# Interface mutations in a minibinder against a Bacillaceae DUF5082 protein

The starting design was a 66-residue helical minibinder, modelled against a DUF5082 domain-containing protein from Bacillaceae.

Target sequence: MSDALRRLEILMGDTLQILDHMKVNSVHNDILRTIKHSIKEQNNKVEALSKHTGEQRIQSAVSMTKQLHAINTKVQQLETQLMEEYKQATGNQIESYEQMAFEEQVEQKETYHNKIDYLSATKIQENINRMNEVLYSIISSS

Starting design: MSEEEEKKRLIKEAARVAAQGTEEGAEKIRKKFLEFAEKASPKNRKLLEPLAEIFDDPAELGFKNQ

Computed backbone of the complex, before any changes:
Amino acid sequence: MSDALRRLEILMGDTLQILDHMKVNSVHNDILRTIKHSIKEQNNKVEALSKHTGEQRIQSAVSMTKQLHAINTKVQQLETQLMEEYKQATGNQIESYEQMAFEEQVEQKETYHNKIDYLSATKIQENINRMNEVLYSIISSS
Amino acid sequence: MSEEEEKKRLIKEAARVAAQGTEEGAEKIRKKFLEFAEKASPKNRKLLEPLAEIFDDPAELGFKNQ
Repeated sequence: MSDALRRLEILMGDTLQILDHMKVNSVHNDILRTIKHSIKEQNNKVEALSKHTGEQRIQSAVSMTKQLHAINTKVQQLETQLMEEYKQATGNQIESYEQMAFEEQVEQKETYHNKIDYLSATKIQENINRMNEVLYSIISSS
Repeated sequence: MSEEEEKKRLIKEAARVAAQGTEEGAEKIRKKFLEFAEKASPKNRKLLEPLAEIFDDPAELGFKNQ
């Protein structure tokens, strides 16, 4: 039980750190802010989960899992938009450099930034999926 | 396979399928948790039913209609 709660804390902290370092286009500021706030809200509830037992713990873990799935859906929406930005950035660069080695041209600084944002969104989804697996285990072992 | 081993494998499967974020996947997971709970020990039955309840309303989770 305490190992599972520690894993949950680590995953939450890693996710918040990733979110804090994302430098997305300003059109994404509202969705990113919503995701950050929602994760912080769940992170604040992890300590309460450690103090609950029996039915209270199960109910808290079920609620947190539902919230994390809803957050992950928003992250997936953001990821899709960031992927489209990356594709557009590489498509424009590819058309400019058709006569040259494609891979060397695509990794310009601007496309690198778009790639990092997209990969960050992917990592956040992986972290949330692991959080949910931990929460399923907490529920099933309570 | 022991009941505890089967429970662990089901949880990992549920996590993988839930990551797809689809209503079809959620219903599959919910059914599997309930099917396992039906044959599980009383202790595990009480723990597996709340797991199934997570997926009672996939739209609440933001899951897509697929």

All structures and binding changes described here were computed, not measured. Target residues are labelled as such; all others belong to the binder.

In helix 1, K7 hydrogen-bonded to the backbone of target S140, while I11 and A15 lay against target Y136. Helix 3 met the same tyrosine through L51 and I54, and placed L47 beside the target's C terminus. In the following loop, L61 and F63 contacted target H69. Each design was made from, and compared with, the best one so far, called the template.

## A18F+L47Y

In the A18F+L47Y variant, predicted recognition of the target was far poorer. A18 had grazed target H69 and Y136, and L47 had rested on target S140 and S142. The variant could not be placed reliably, perhaps because one or both rings lacked room.

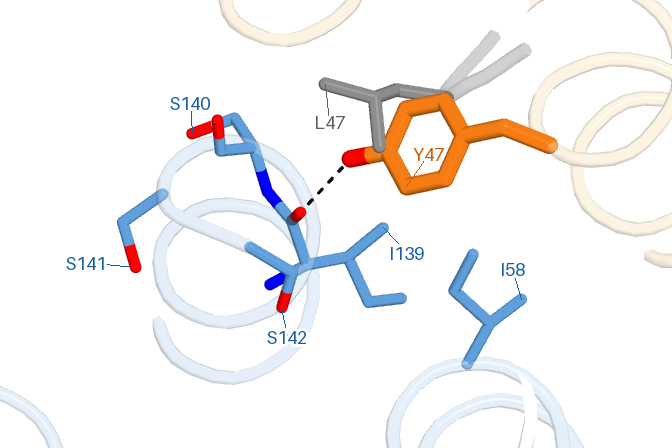
L47Y near target I139, S140 and S142, with the old side chain gray, the new one orange and target residues blue. Only one of the repeated predictions is pictured each time, with dashes for its possible hydrogen bonds; some don't hold up in repeat predictions, and the text doesn't count them.

## L51M+F63V

Binding was computed for L51M+F63V, which hurt it severely. L51 had contacted target Y136 and I139, and F63 target H69. No dependable pose emerged; a more flexible side chain and a shorter one may have covered these surfaces poorly.

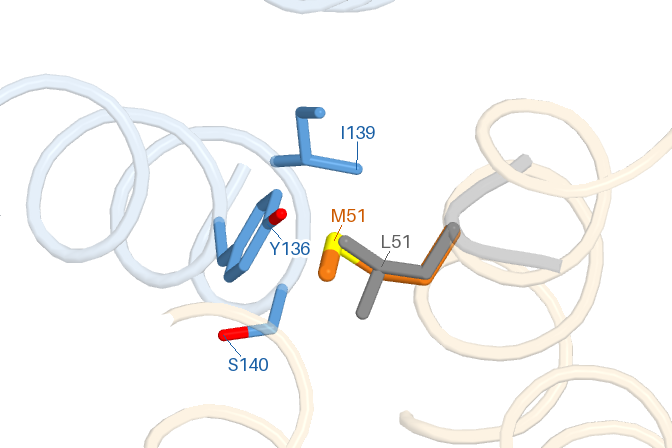
L51M, overlaid on the template pose, beside target Y136, I139 and S140.

## A15R+G62Q

Variant A15R+G62Q gave a large loss of predicted affinity. A15 had sat against target E133 and Y136, while G62 only brushed target T73. Arginine could in principle pair with that glutamate, but no well-defined complex was obtained.

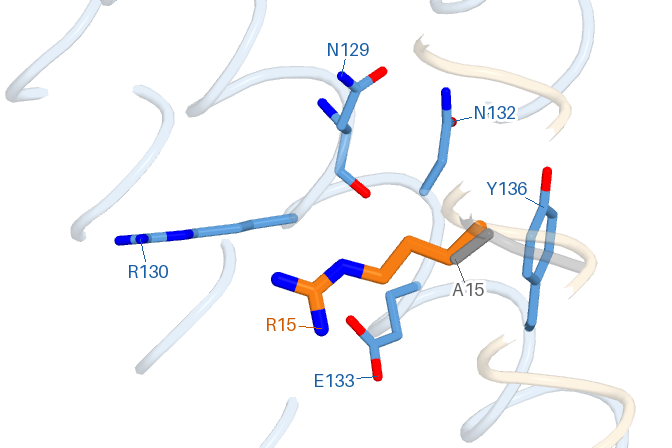
A15R, overlaid on the template pose, near target N132, E133 and Y136.

## I11V+I54M

According to the prediction, I11V+I54M bound far worse than the template. V11 exchanged target Y136 and S140 for I139, and M54 exchanged target Y136 for K66. The binder shifted, bringing A18 onto target Y136 and L51 onto target V62, but breaking the K7 hydrogen bond. Disturbed packing around the tyrosine was a plausible cause.

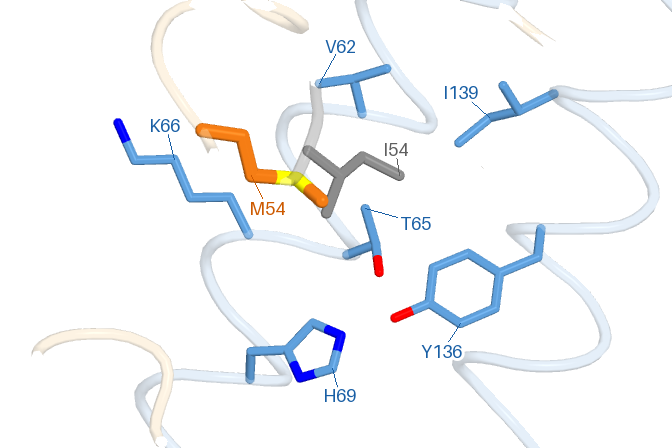
I54M among target V62, T65, K66 and Y136.

## I11Y+K12N

For I11Y+K12N, modelled binding became much worse. I11 had packed against target Y136 and S140, whereas K12 scarcely reached target E133. Tyrosine may have crowded the site, although the variant's placement was too uncertain to tell.

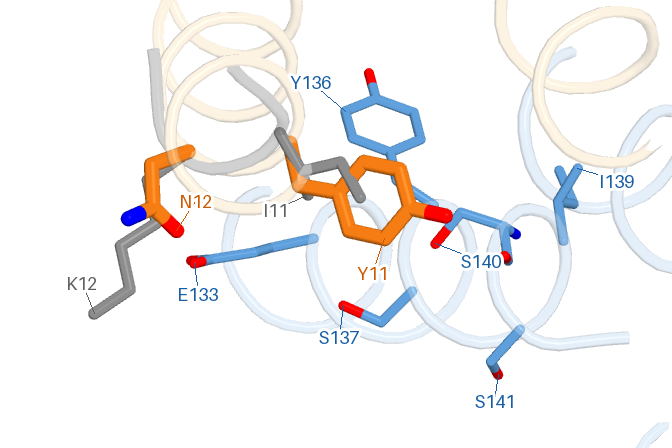
I11Y+K12N, overlaid on the template pose, with target E133, Y136 and S140.

## K7L+G62L

Under K7L+G62L, expected binding was far weaker, and no reliable pose was found. Leucine cannot reproduce the side-chain hydrogen bond from K7 to target S140. Replacing G62, near target T73, may also have restricted the loop.

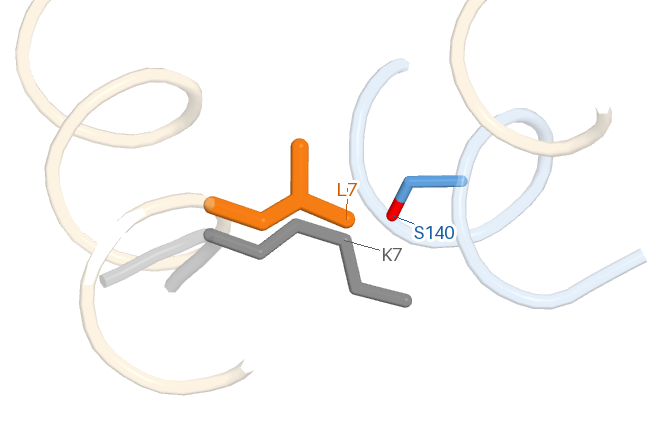
K7L, overlaid on the template pose, beside target S140.

## K7I+L47F

In the K7I+L47F variant, predicted recognition was poorer. I7 lost the hydrogen bond and packing with target S140, and F47 lay on target I139 and S140 instead of S140 and S142. A new backbone hydrogen bond from A19 to target Q76 apparently did not compensate.

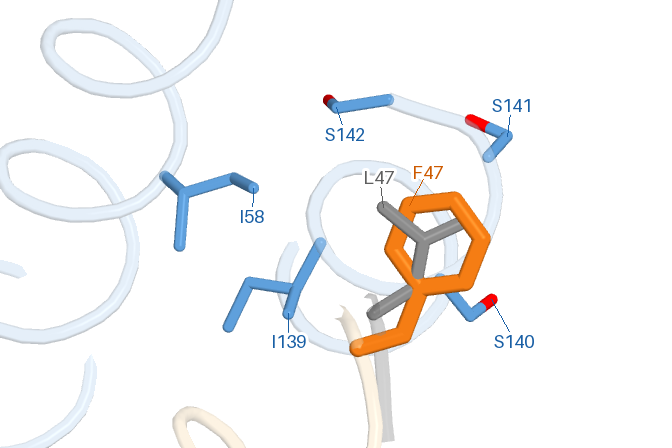
L47F near target I58, I139, S140 and S142.

## A15R+L61G

Binding was modelled for A15R+L61G, which greatly impaired it and left the pose unresolved. Glycine removed the side chain that had covered target K66 and H69. Arginine again replaced the alanine facing target E133 and Y136, so either mutation could have been responsible.

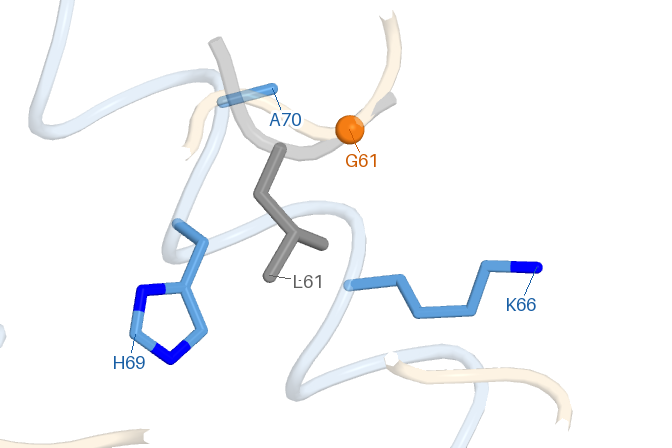
L61G beside target K66, H69 and A70.

## K7N+G62Q

Variant K7N+G62Q showed a loss of predicted affinity. Q62 contacted target A70 and T73 and hydrogen-bonded to target K74; E60 gained a salt bridge to target K66, and A19 a hydrogen bond to target Q76. However, N7 lost target S140 and L47 lost target S142, suggesting that the hold on the target's C terminus mattered more.

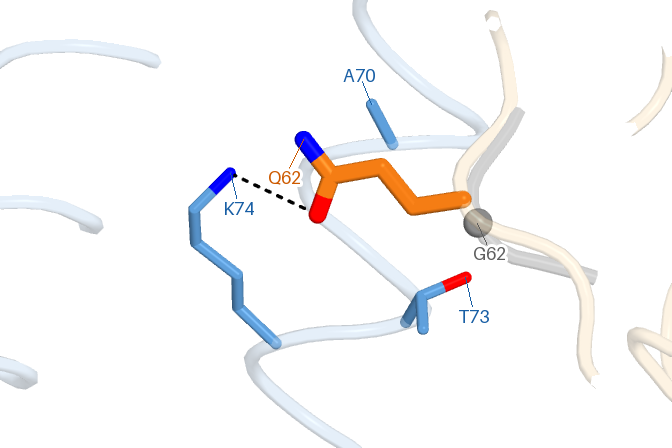
G62Q with target A70, T73 and K74.

## A15S+L51M

A15S+L51M was predicted to bind far worse than the template. S15 kept target Y136 but lost target E133, while M51 retained target Y136 and I139. This modest change in contacts did not explain the size of the loss.

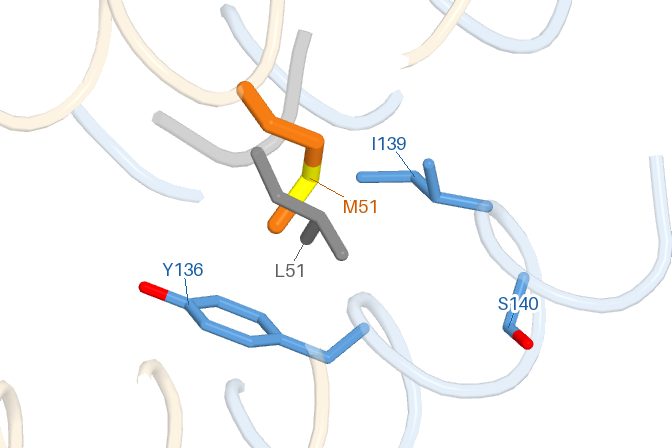
L51M against target Y136, I139 and S140.

## K12R+A18M

With K12R+A18M, computed binding fell steeply. K12 had only skimmed target E133, and A18 target H69 and Y136. No trustworthy pose remained, as with A18F+L47Y, which suggested little room for bulk at position 18.

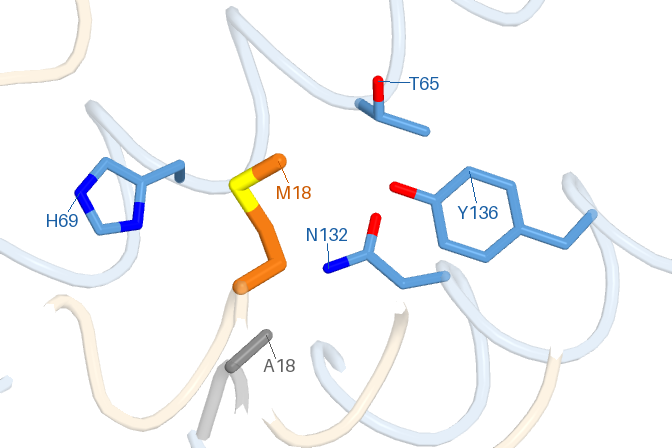
A18M near target T65, H69, N132 and Y136.

## K12T+L47F

Under K12T+L47F, predicted binding was much worse. The mutations lay near target E133 and target S140, respectively, but the new contacts could not be assigned. Because L47F had kept a defined pose alongside K7I, threonine may have contributed, possibly by weakening helix 1.

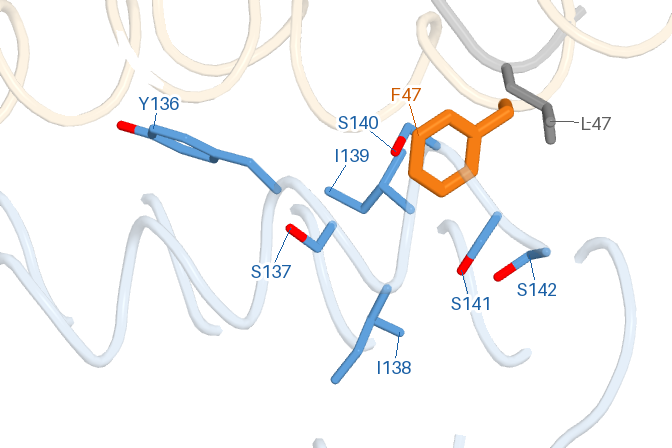
L47F, overlaid on the template pose, beside target Y136 through S142.

## A15L+K46R

In the A15L+K46R variant, predicted recognition was better, and this design became the template. L15 kept target E133 and Y136 and added target N132; position 46 made no lasting contact before or after. A14 gained target Y136, A18 gained target H69 as F63 lost it, and the A19 backbone hydrogen-bonded to target Q76. Leucine probably supplied nonpolar coverage that alanine, serine and arginine could not.

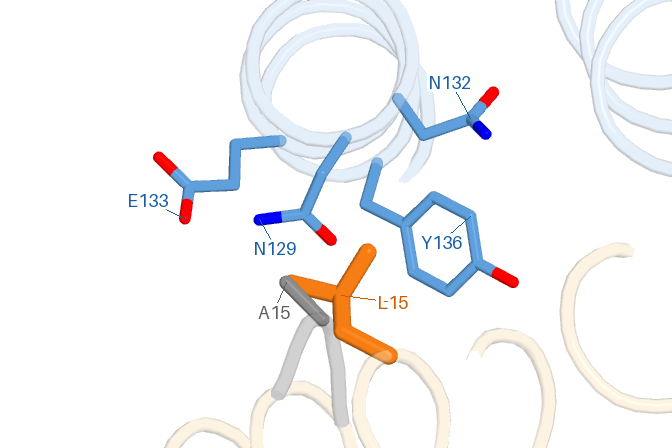
A15L with target N129, N132, E133 and Y136.

## E53F+I54M

Binding was computed for E53F+I54M, which reduced it sharply. E53 had rested on target V62, and I54 on target T65 and Y136. The variant had no convincing pose. Both designs containing M54 had now fared badly, consistent with a preference for branched isoleucine.

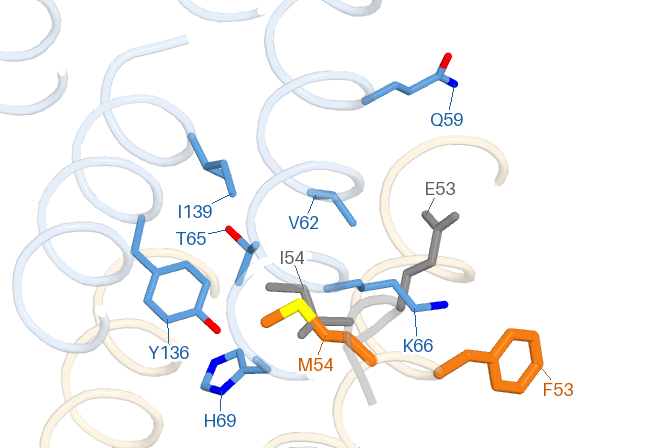
E53F+I54M near target V62, T65, K66 and Y136.

## I11V+E27K

Variant I11V+E27K gave a gain in predicted affinity, and both mutations were carried forward. V11 contacted target Y136 as I11 had, and position 27, in helix 2, stayed off the interface, so the contacts did not explain the gain. The result pointed to methionine as the likelier problem in I11V+I54M, although the templates differed.

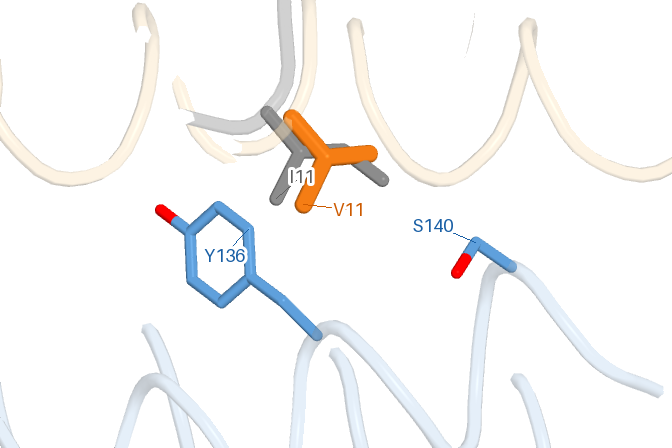
I11V beside target Y136 and S140.

## K28E+R46K

According to the prediction, K28E+R46K bound about as well as the template, which was retained. Neither position steadily engaged the target before or after. That K46 could be restored without evident cost supported A15L as the source of the earlier gain.

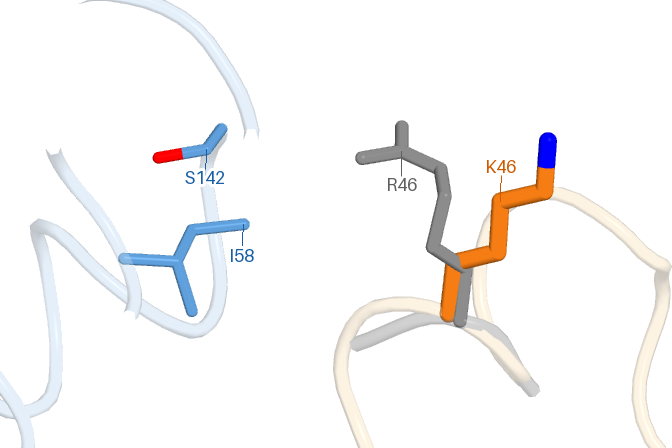
R46K with target I58 and S142.

## A14Q+E53Y

For A14Q+E53Y, expected binding became far worse, with no reliable placement. A14 had lain against target Y136, where glutamine may have been too large. E53 had contacted target V62 and formed a salt bridge with target K66, which uncharged tyrosine could not preserve.

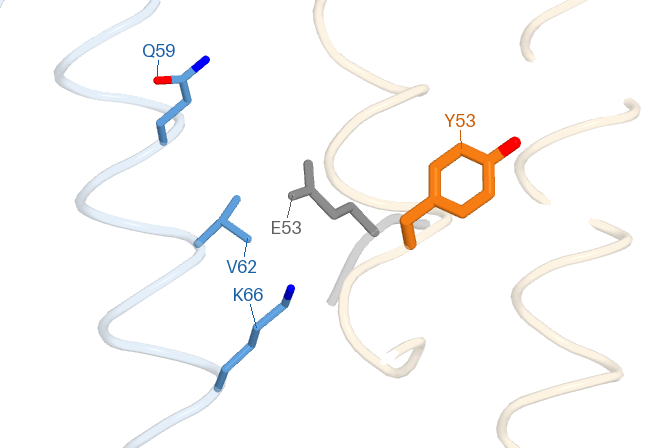
E53Y near target Q59, V62 and K66.

## A18G+L47Q

Under A18G+L47Q, predicted binding was better, and the design became the template. G18 only brushed target H69 and N72, where alanine had packed against the histidine. Q47 lay on target I139 and S140 and hydrogen-bonded to the backbone of target S140 and S142. An amide probably suited this exposed backbone better than leucine or an aromatic ring, although neither mutation was tested alone.

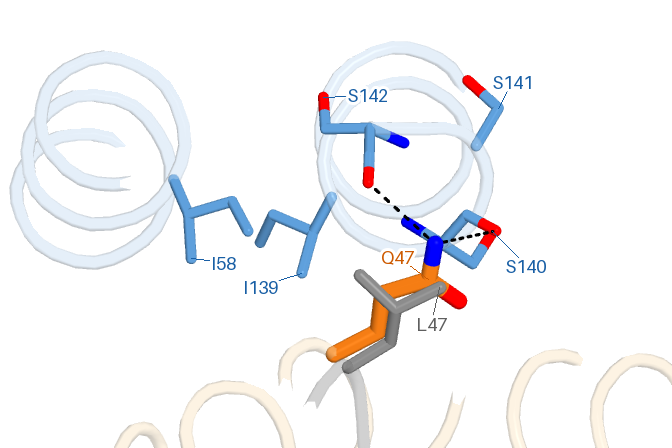
L47Q beside target I139, S140 and S142.

## K7F+L61R

In the K7F+L61R variant, modelled recognition was far poorer, and the pose was uncertain. Phenylalanine removed the amine that had hydrogen-bonded to target S140. Arginine put a positive charge where L61 had covered target K66 and H69, possibly causing repulsion.

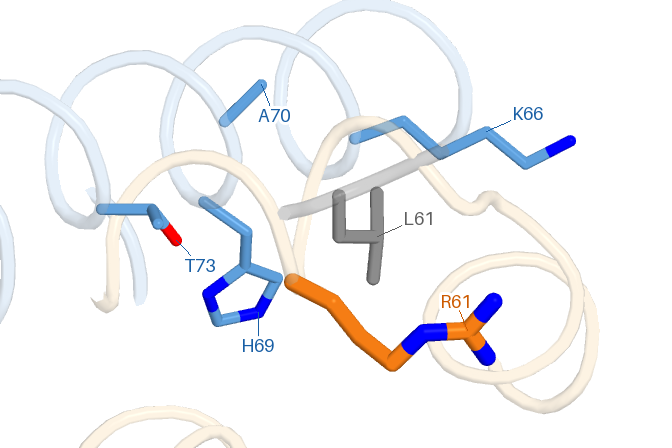
L61R, overlaid on the template pose, near target K66, H69 and T73.

## Final design and target preferences

The best design was I11V+A15L+A18G+E27K+K46R+L47Q. It was predicted to bind far better than the starting design, with a confidently modelled interface.

Final sequence: MSEEEEKKRLVKEALRVGAQGTEEGAKKIRKKFLEFAEKASPKNRRQLEPLAEIFDDPAELGFKNQ

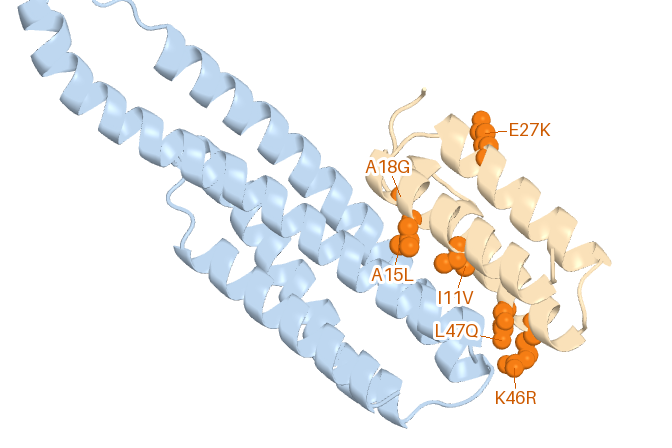
The final complex, with the target pale blue, the binder pale orange and side chains that differ from the start as orange spheres.

Because mutations came in pairs, the preferences at individual positions remain inferences. The predictions favored aliphatic side chains around target Y136, supplied by V11, A14, L15, L51 and I54. At the target's C terminus they favored long hydrogen-bond donors, K7 and Q47, able to reach its backbone. Around target K66 and H69 they favored acidic E53 with nonpolar L61 and F63. P50 against target I58, and backbone hydrogen bonds from A19 and L61 to target Q76 and T73, completed the interface.

The predictions disfavored designs that replaced K7, K12, E53 or L61, put bulk at positions 14 or 18, or placed aromatic rings at 11 or 47. They likewise disfavored designs with arginine or serine at 15, or methionine at 51 or 54.